# A minibinder against a SpoIIAA-like protein

The binder covers a largely hydrophobic patch of helix and loops, with acidic residues at its edges, on a SpoIIAA-like protein from Thermoflexibacteraceae. All structures and outcomes here are computed predictions of the interface, not measurements.

Target sequence: MSFTFFDMNNLQVTSNSERIELKNEGGYVYLMIEADKENNWLYYKWRGFLLMEELKKGYNKILEVLESQKLQRALADHANIVGPWNEANEWLVNEWTPRANKLGLKYLAINTAGDLFSNISLELFLINNKNSYYTTQVFDTLEEAKSWLRKVS

Starting binder, 82 residues: MDKKLVDKLLKLGDRAEEAYKKGELKTPRDWKPYYPEGNKLYKEASPKEKPVIYKLGRLLIEATDDPEKFKEFKKVVKEYAQ

Modelled complex:
Amino acid sequence: MSFTFFDMNNLQVTSNSERIELKNEGGYVYLMIEADKENNWLYYKWRGFLLMEELKKGYNKILEVLESQKLQRALADHANIVGPWNEANEWLVNEWTPRANKLGLKYLAINTAGDLFSNISLELFLINNKNSYYTTQVFDTLEEAKSWLRKVS
Amino acid sequence: MDKKLVDKLLKLGDRAEEAYKKGELKTPRDWKPYYPEGNKLYKEASPKEKPVIYKLGRLLIEATDDPEKFKEFKKVVKEYAQ
């Protein structure tokens, strides 16, 4: 089923049945979300230097898609993140993770960034994210992350 | 640690601290010019050097909220240089 989602606060958001792109005011795509119908997981890819507002908007959209597509597995692609994002970690631990738990997320595979500061942010998130009901595993390549997600199914 | 790397790290720390004292590093966006240099140093570092540079990167991230981290950054660089 294809859905067109209209976001009154960001007219640059578009969607078909499996794909959403979030853009900043300059038209730069900072998050792409795609339901992978073949593998039955949610793929999302972050890009660039991410502002707090973009992180919150993007993670909330990820929850909406997980819920609407009834997906329990996610593949987070951090390969193109630049710089730290750890200012969002408190919000992720206290707000996002409880909602992800309630929605039934079970497995999150993360493809790491080439960026030192992004990877530090990820490590700090994982250390502090003790109340997750989902299992998180980190990988150096997208193919390793996909292989793991297939196995935990 | 390579003497050239030590010099680069000390200069990076000093530039960041000076910018902080001038009020130029108030938000993570203000730090954007520093991330490419830190990433380059990390990528070029030996396996032995990478953990130290990782620790230094964490100290710089923390410095926005705790300026004593600039002092700790320089201390770590100097200790590793010995």

Every change is to the binder. Each variant is built from and compared with the working design, the best so far.

## Helix 3 and the edges of helix 2

Q: Binder R29 rests on target L51, and R58 on target I120. Is R29E+R58E favourable for binding?

A: No, it is predicted to be very unfavourable, with no reliable placement. Both charge reversals may suit this acid-edged surface poorly, but their effects cannot be separated.

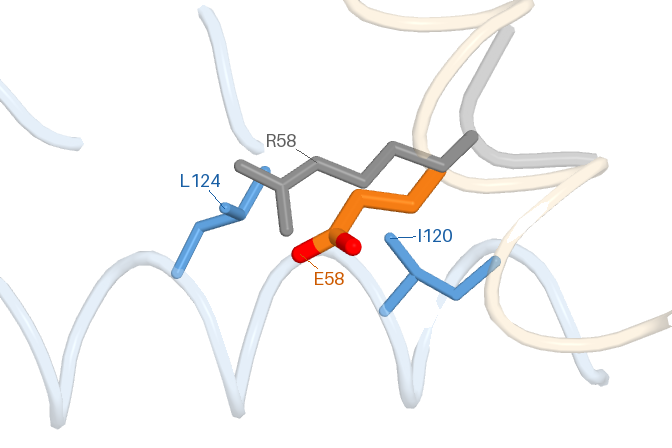
R58E near target I120 and L124, with the old side chain gray, the new one orange and target residues blue. Here and below, any dashes link polar atoms that lie close in one sampled model; the discussion ignores those that don't recur across predictions.

Q: Y54 lies against target L116, I120 and E123, hydrogen bonding to E123. Is Y54N likely to harm binding?

A: Yes, likely very harmful, and the binder's position becomes uncertain. Asparagine probably lacks the reach and surface to replace the ring and its hydroxyl.

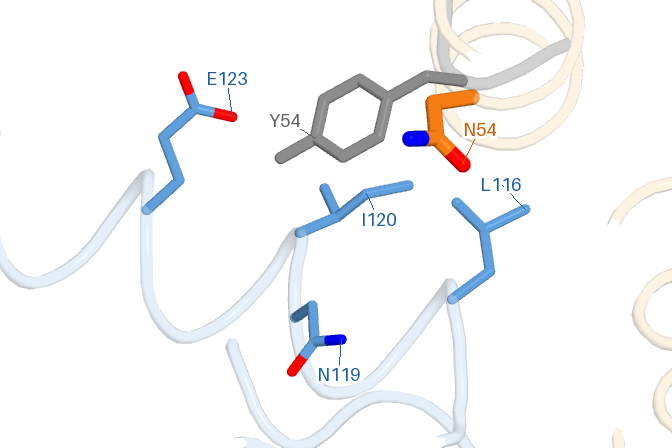
Y54N, overlaid on the earlier pose, near target L116, I120 and E123.

Q: G38 grazes target L116 and F117, while R58 meets target I120. What does G38K+R58M do to engagement?

A: Probably much weaker engagement, without a dependable complex. Lysine may crowd the space glycine leaves, though losing arginine could also contribute.

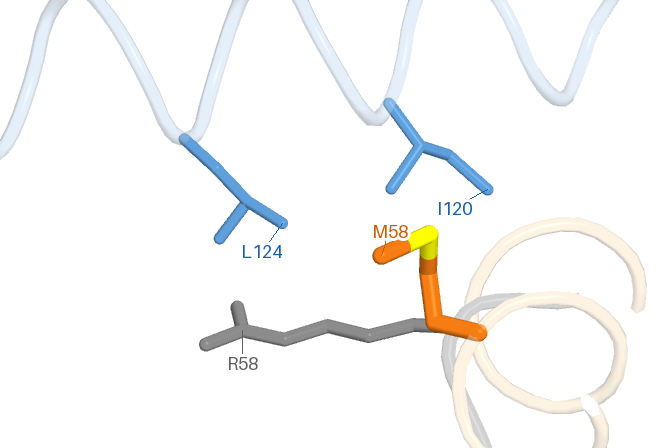
R58M, overlaid on the earlier pose, near target I120 and L124.

Q: I61 nestles against target P84, F117 and I120. How does I61V compare in affinity?

A: It is predicted to fall short of the working design. Valine keeps only F117, suggesting that isoleucine's extra carbon helps fill this hydrophobic spot.

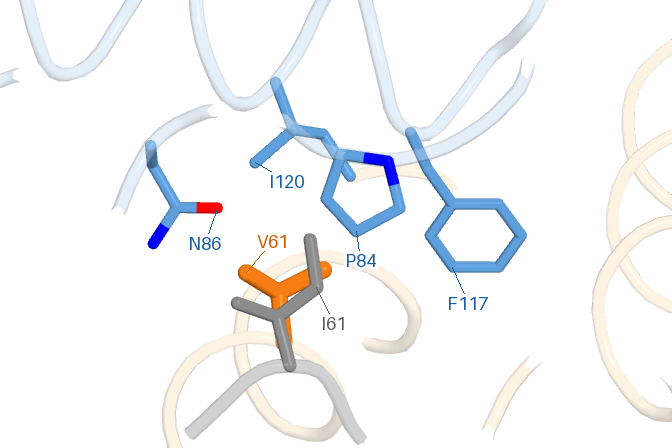
I61V near target P84, F117 and I120.

## Along helix 2 and across to helix 3

Q: N39 touches target D115 and F117, hydrogen bonding to D115 and the L116 backbone. Following N39K, how does the binder compare?

A: It is expected to bind far worse, and no clear arrangement emerges. Lysine complements aspartate in charge, but probably cannot reproduce the short amide's bonding geometry.

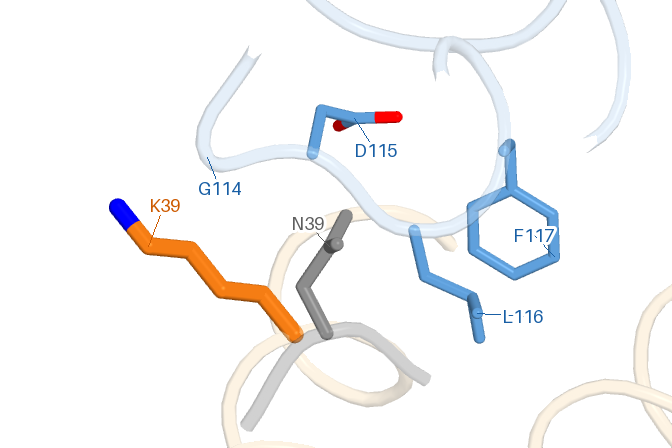
N39K, overlaid on the earlier pose, near target D115, L116 and F117.

Q: K32 leans on target F49, and G57 brushes target F117 and I120. How does K32E+G57R affect complex formation?

A: Complex formation is predicted to be strongly disfavoured, with no trustworthy fit. Arginine may be too bulky here, or glutamate may cover F49 poorly.

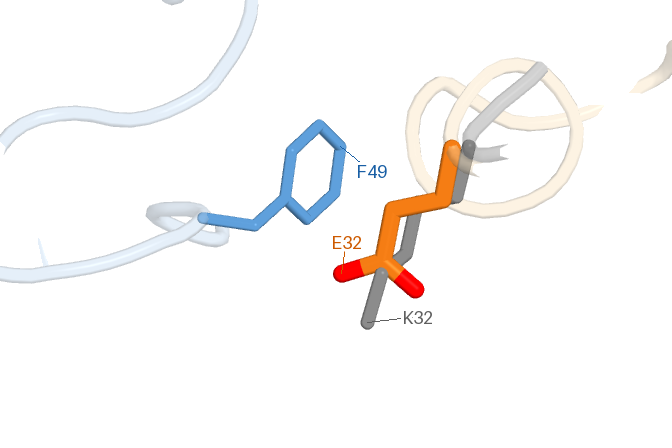
K32E, overlaid on the earlier pose, near target F49.

Q: Y42 sits against target L116. Is Y42R a favourable change?

A: No, the prediction is strongly unfavourable and leaves the placement unresolved. A flexible, charged chain probably covers leucine less well than a ring.

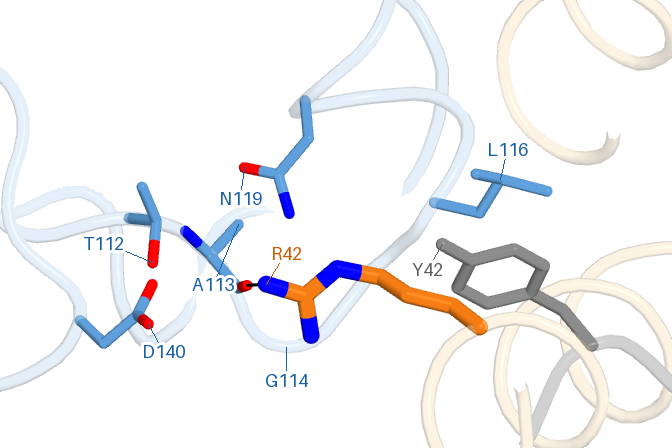
Y42R near target G114, L116 and N119.

Q: K43 only skims target G114. Is K43F likely to be harmful?

A: Yes, likely very harmful, with no settled binding position. So faint an original contact does not explain the loss.

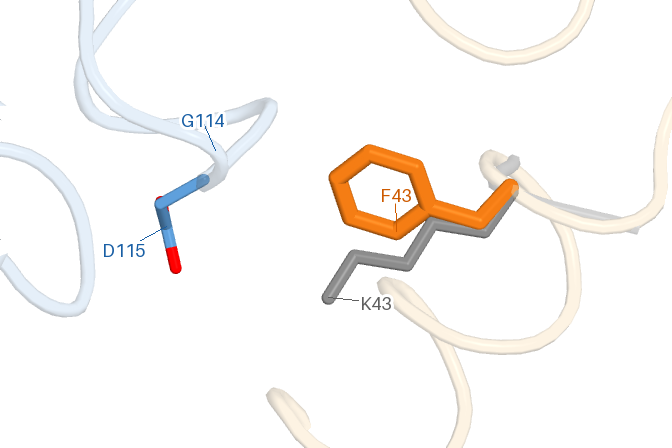
K43F, overlaid on the earlier pose, near target G114 and D115.

Q: G38 lightly touches target L116 and F117. What follows from G38D?

A: Probably far weaker engagement, and no convincing complex. As with lysine earlier, a charged side chain may not fit so close to these hydrophobic residues.

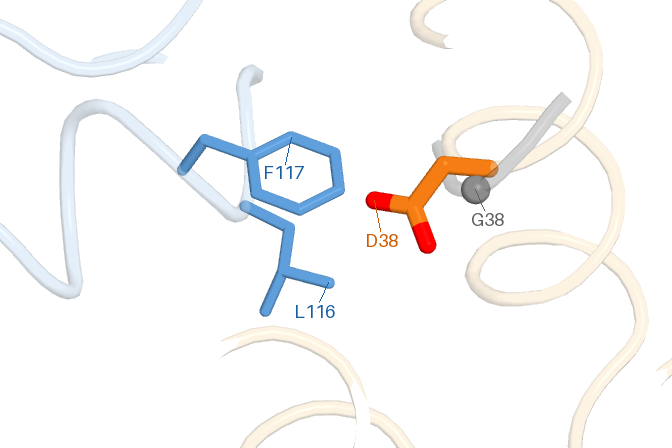
G38D, overlaid on the earlier pose, near target L116 and F117.

Q: K43 borders target G114, while Y54 spans target L116, I120 and E123. How does K43L+Y54E compare in affinity?

A: It is predicted to fall far short, without a reliable fit. Glutamate may repel E123, but both positions have already proved sensitive, so either change could be responsible.

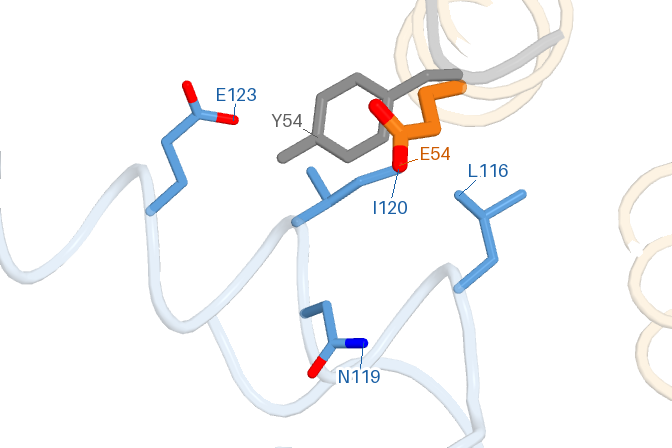
Y54E, overlaid on the earlier pose, near target L116, I120 and E123.

Q: N39 hydrogen bonds to target D115 and the L116 backbone. How does the binder fare following N39P?

A: Modelled binding is far worse, and its orientation is uncertain. Like lysine, proline removes the side-chain amide, and it may also distort helix 2.

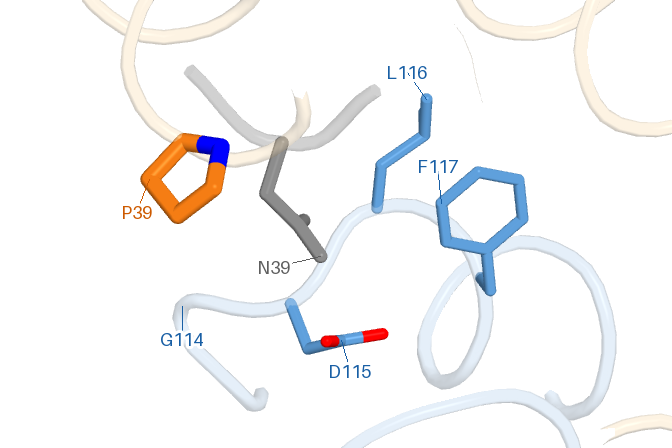
N39P, overlaid on the earlier pose, near target D115, L116 and F117.

Q: R58 lies over target I120. What does R58S alone do to complex formation?

A: Complex formation is predicted to be disfavoured. Serine scarcely reaches I120, so arginine's length, and perhaps its charge, seems useful. The starting binder remains the working design.

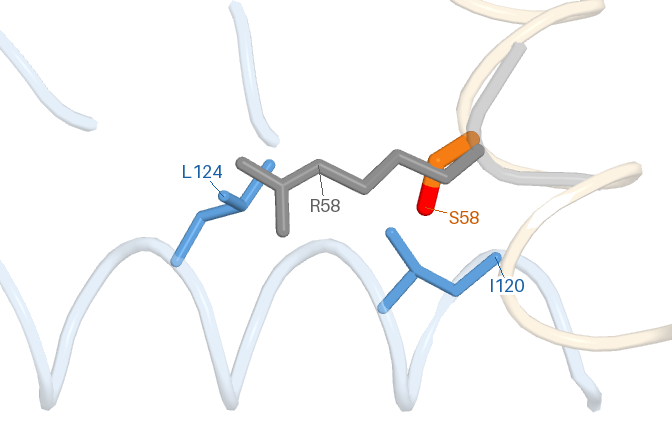
R58S near target I120 and L124.

## Helix 1 and the loop-facing side

Q: G13, in helix 1, has no consistent contact with the target. Is G13A favourable?

A: Yes, it is predicted to be favourable and joins the working design. Alanine makes no lasting contact either, so contacts offer no explanation; it may stabilise the helix.

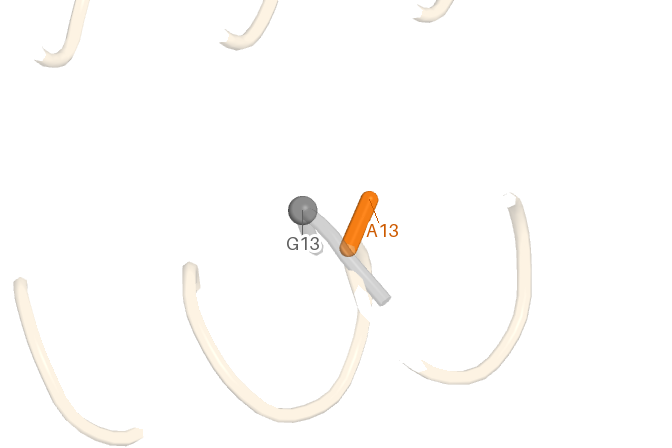
G13A, with no target residue close enough to draw.

Q: Y35 touches target F49, G83, P84 and F117. Is Y35W likely to harm binding?

A: Yes, likely harmful. Tryptophan keeps the same partners, while binder R29 replaces K32 against F49. The larger ring may disturb its neighbours, though the contacts give no clear cause.

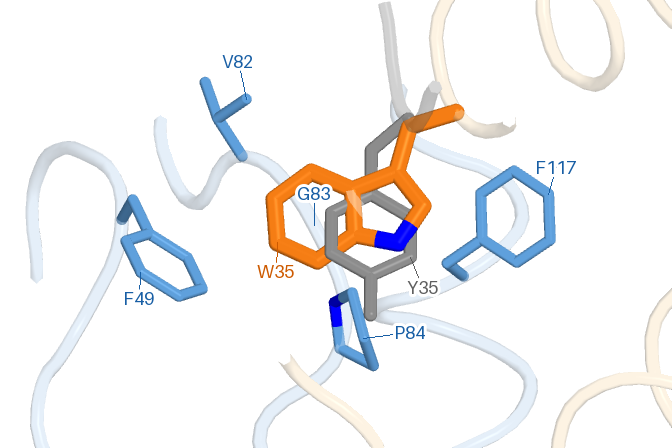
Y35W near target F49, P84 and F117.

Q: In the working design, R29 only grazes target F49 and L51, and T64 has no persistent target contact. What does R29M+T64S do to engagement?

A: Probably stronger engagement, and both changes are kept. M29 settles against F49 and L51, binder L60 gains contact with target F117, and S64 still has no regular partner. Methionine plausibly suits the hydrophobic loop, but neither change is tested alone.

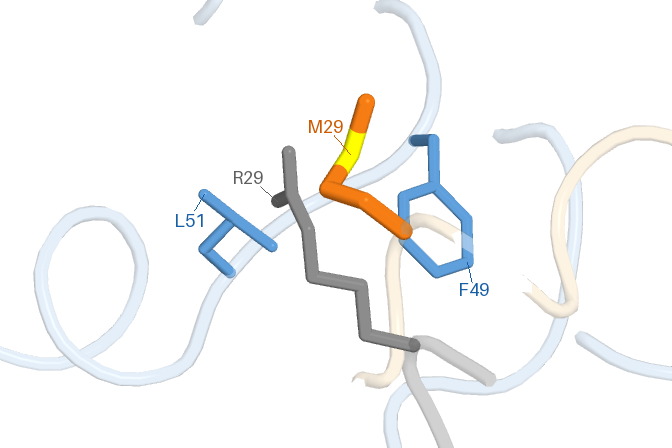
R29M near target F49 and L51.

Q: P36, in helix 2, makes no sustained target contact. How does P36E compare in affinity?

A: It is predicted to outperform the working design and is carried forward. E36 just reaches target V82, and binder Y35 loses target G83. These shifts explain little; removing proline may relax the helix.

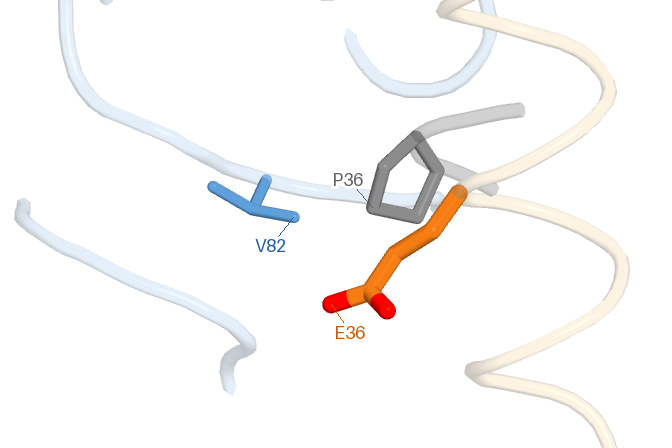
P36E near target V82.

Q: L60 touches target F117, and I61 meets target P84, F117 and I120. Following L60K+I61F, how does the binder compare?

A: It is expected to bind far worse. K60 loses F117, although F61 adds target N86 and L124 and binder R58 forms a salt bridge with target E123. Lost hydrophobic cover or crowding by phenylalanine may outweigh those additions.

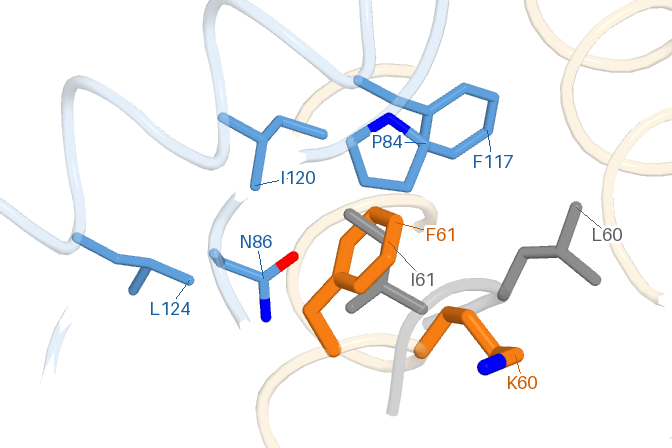
L60K+I61F near target P84, N86, F117, I120 and L124.

## The whole interface

The best design carries G13A+R29M+P36E+T64S. Its interface is confidently modelled, and it is predicted to bind far better than the starting binder.

Final sequence: MDKKLVDKLLKLADRAEEAYKKGELKTPMDWKPYYEEGNKLYKEASPKEKPVIYKLGRLLIEASDDPEKFKEFKKVVKEYAQ

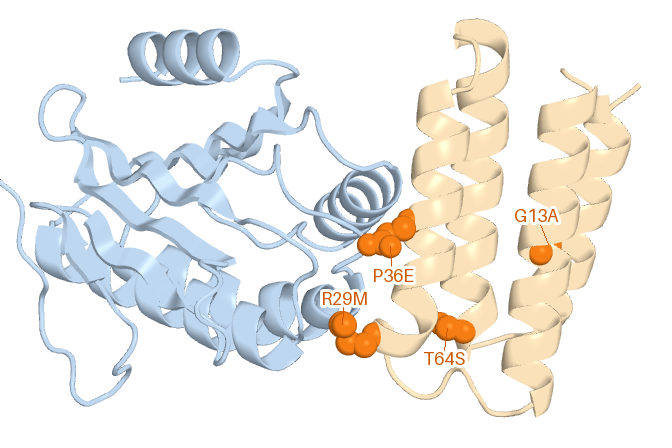
The final complex, with the target pale blue, the binder pale orange and changed side chains as orange spheres.

The predictions favour hydrophobic cover for target L116, F117 and I120. On the binder, that means aromatic rings at Y42 and Y54, isoleucine at 61 with L60 beside it, and a long side chain such as arginine at 58. Polar anchors come from N39, bonding to target D115 and the L116 backbone, and Y54, bonding to target E123.

At the loops, binder Y35 covers target P84 and F117 and is preferred to tryptophan. Binder P28, M29 and K32 surround target F49, with M29 also reaching L51. Alanine at 13 and glutamate at 36 are favoured, possibly through helix stability.

The predictions argue against shortening binder residues 54, 58 or 61, replacing N39, putting charge at 38 or 42, or making K43 hydrophobic. G57 is best kept too, though it was only changed in a pair. Added contacts alone do not ensure better predicted binding.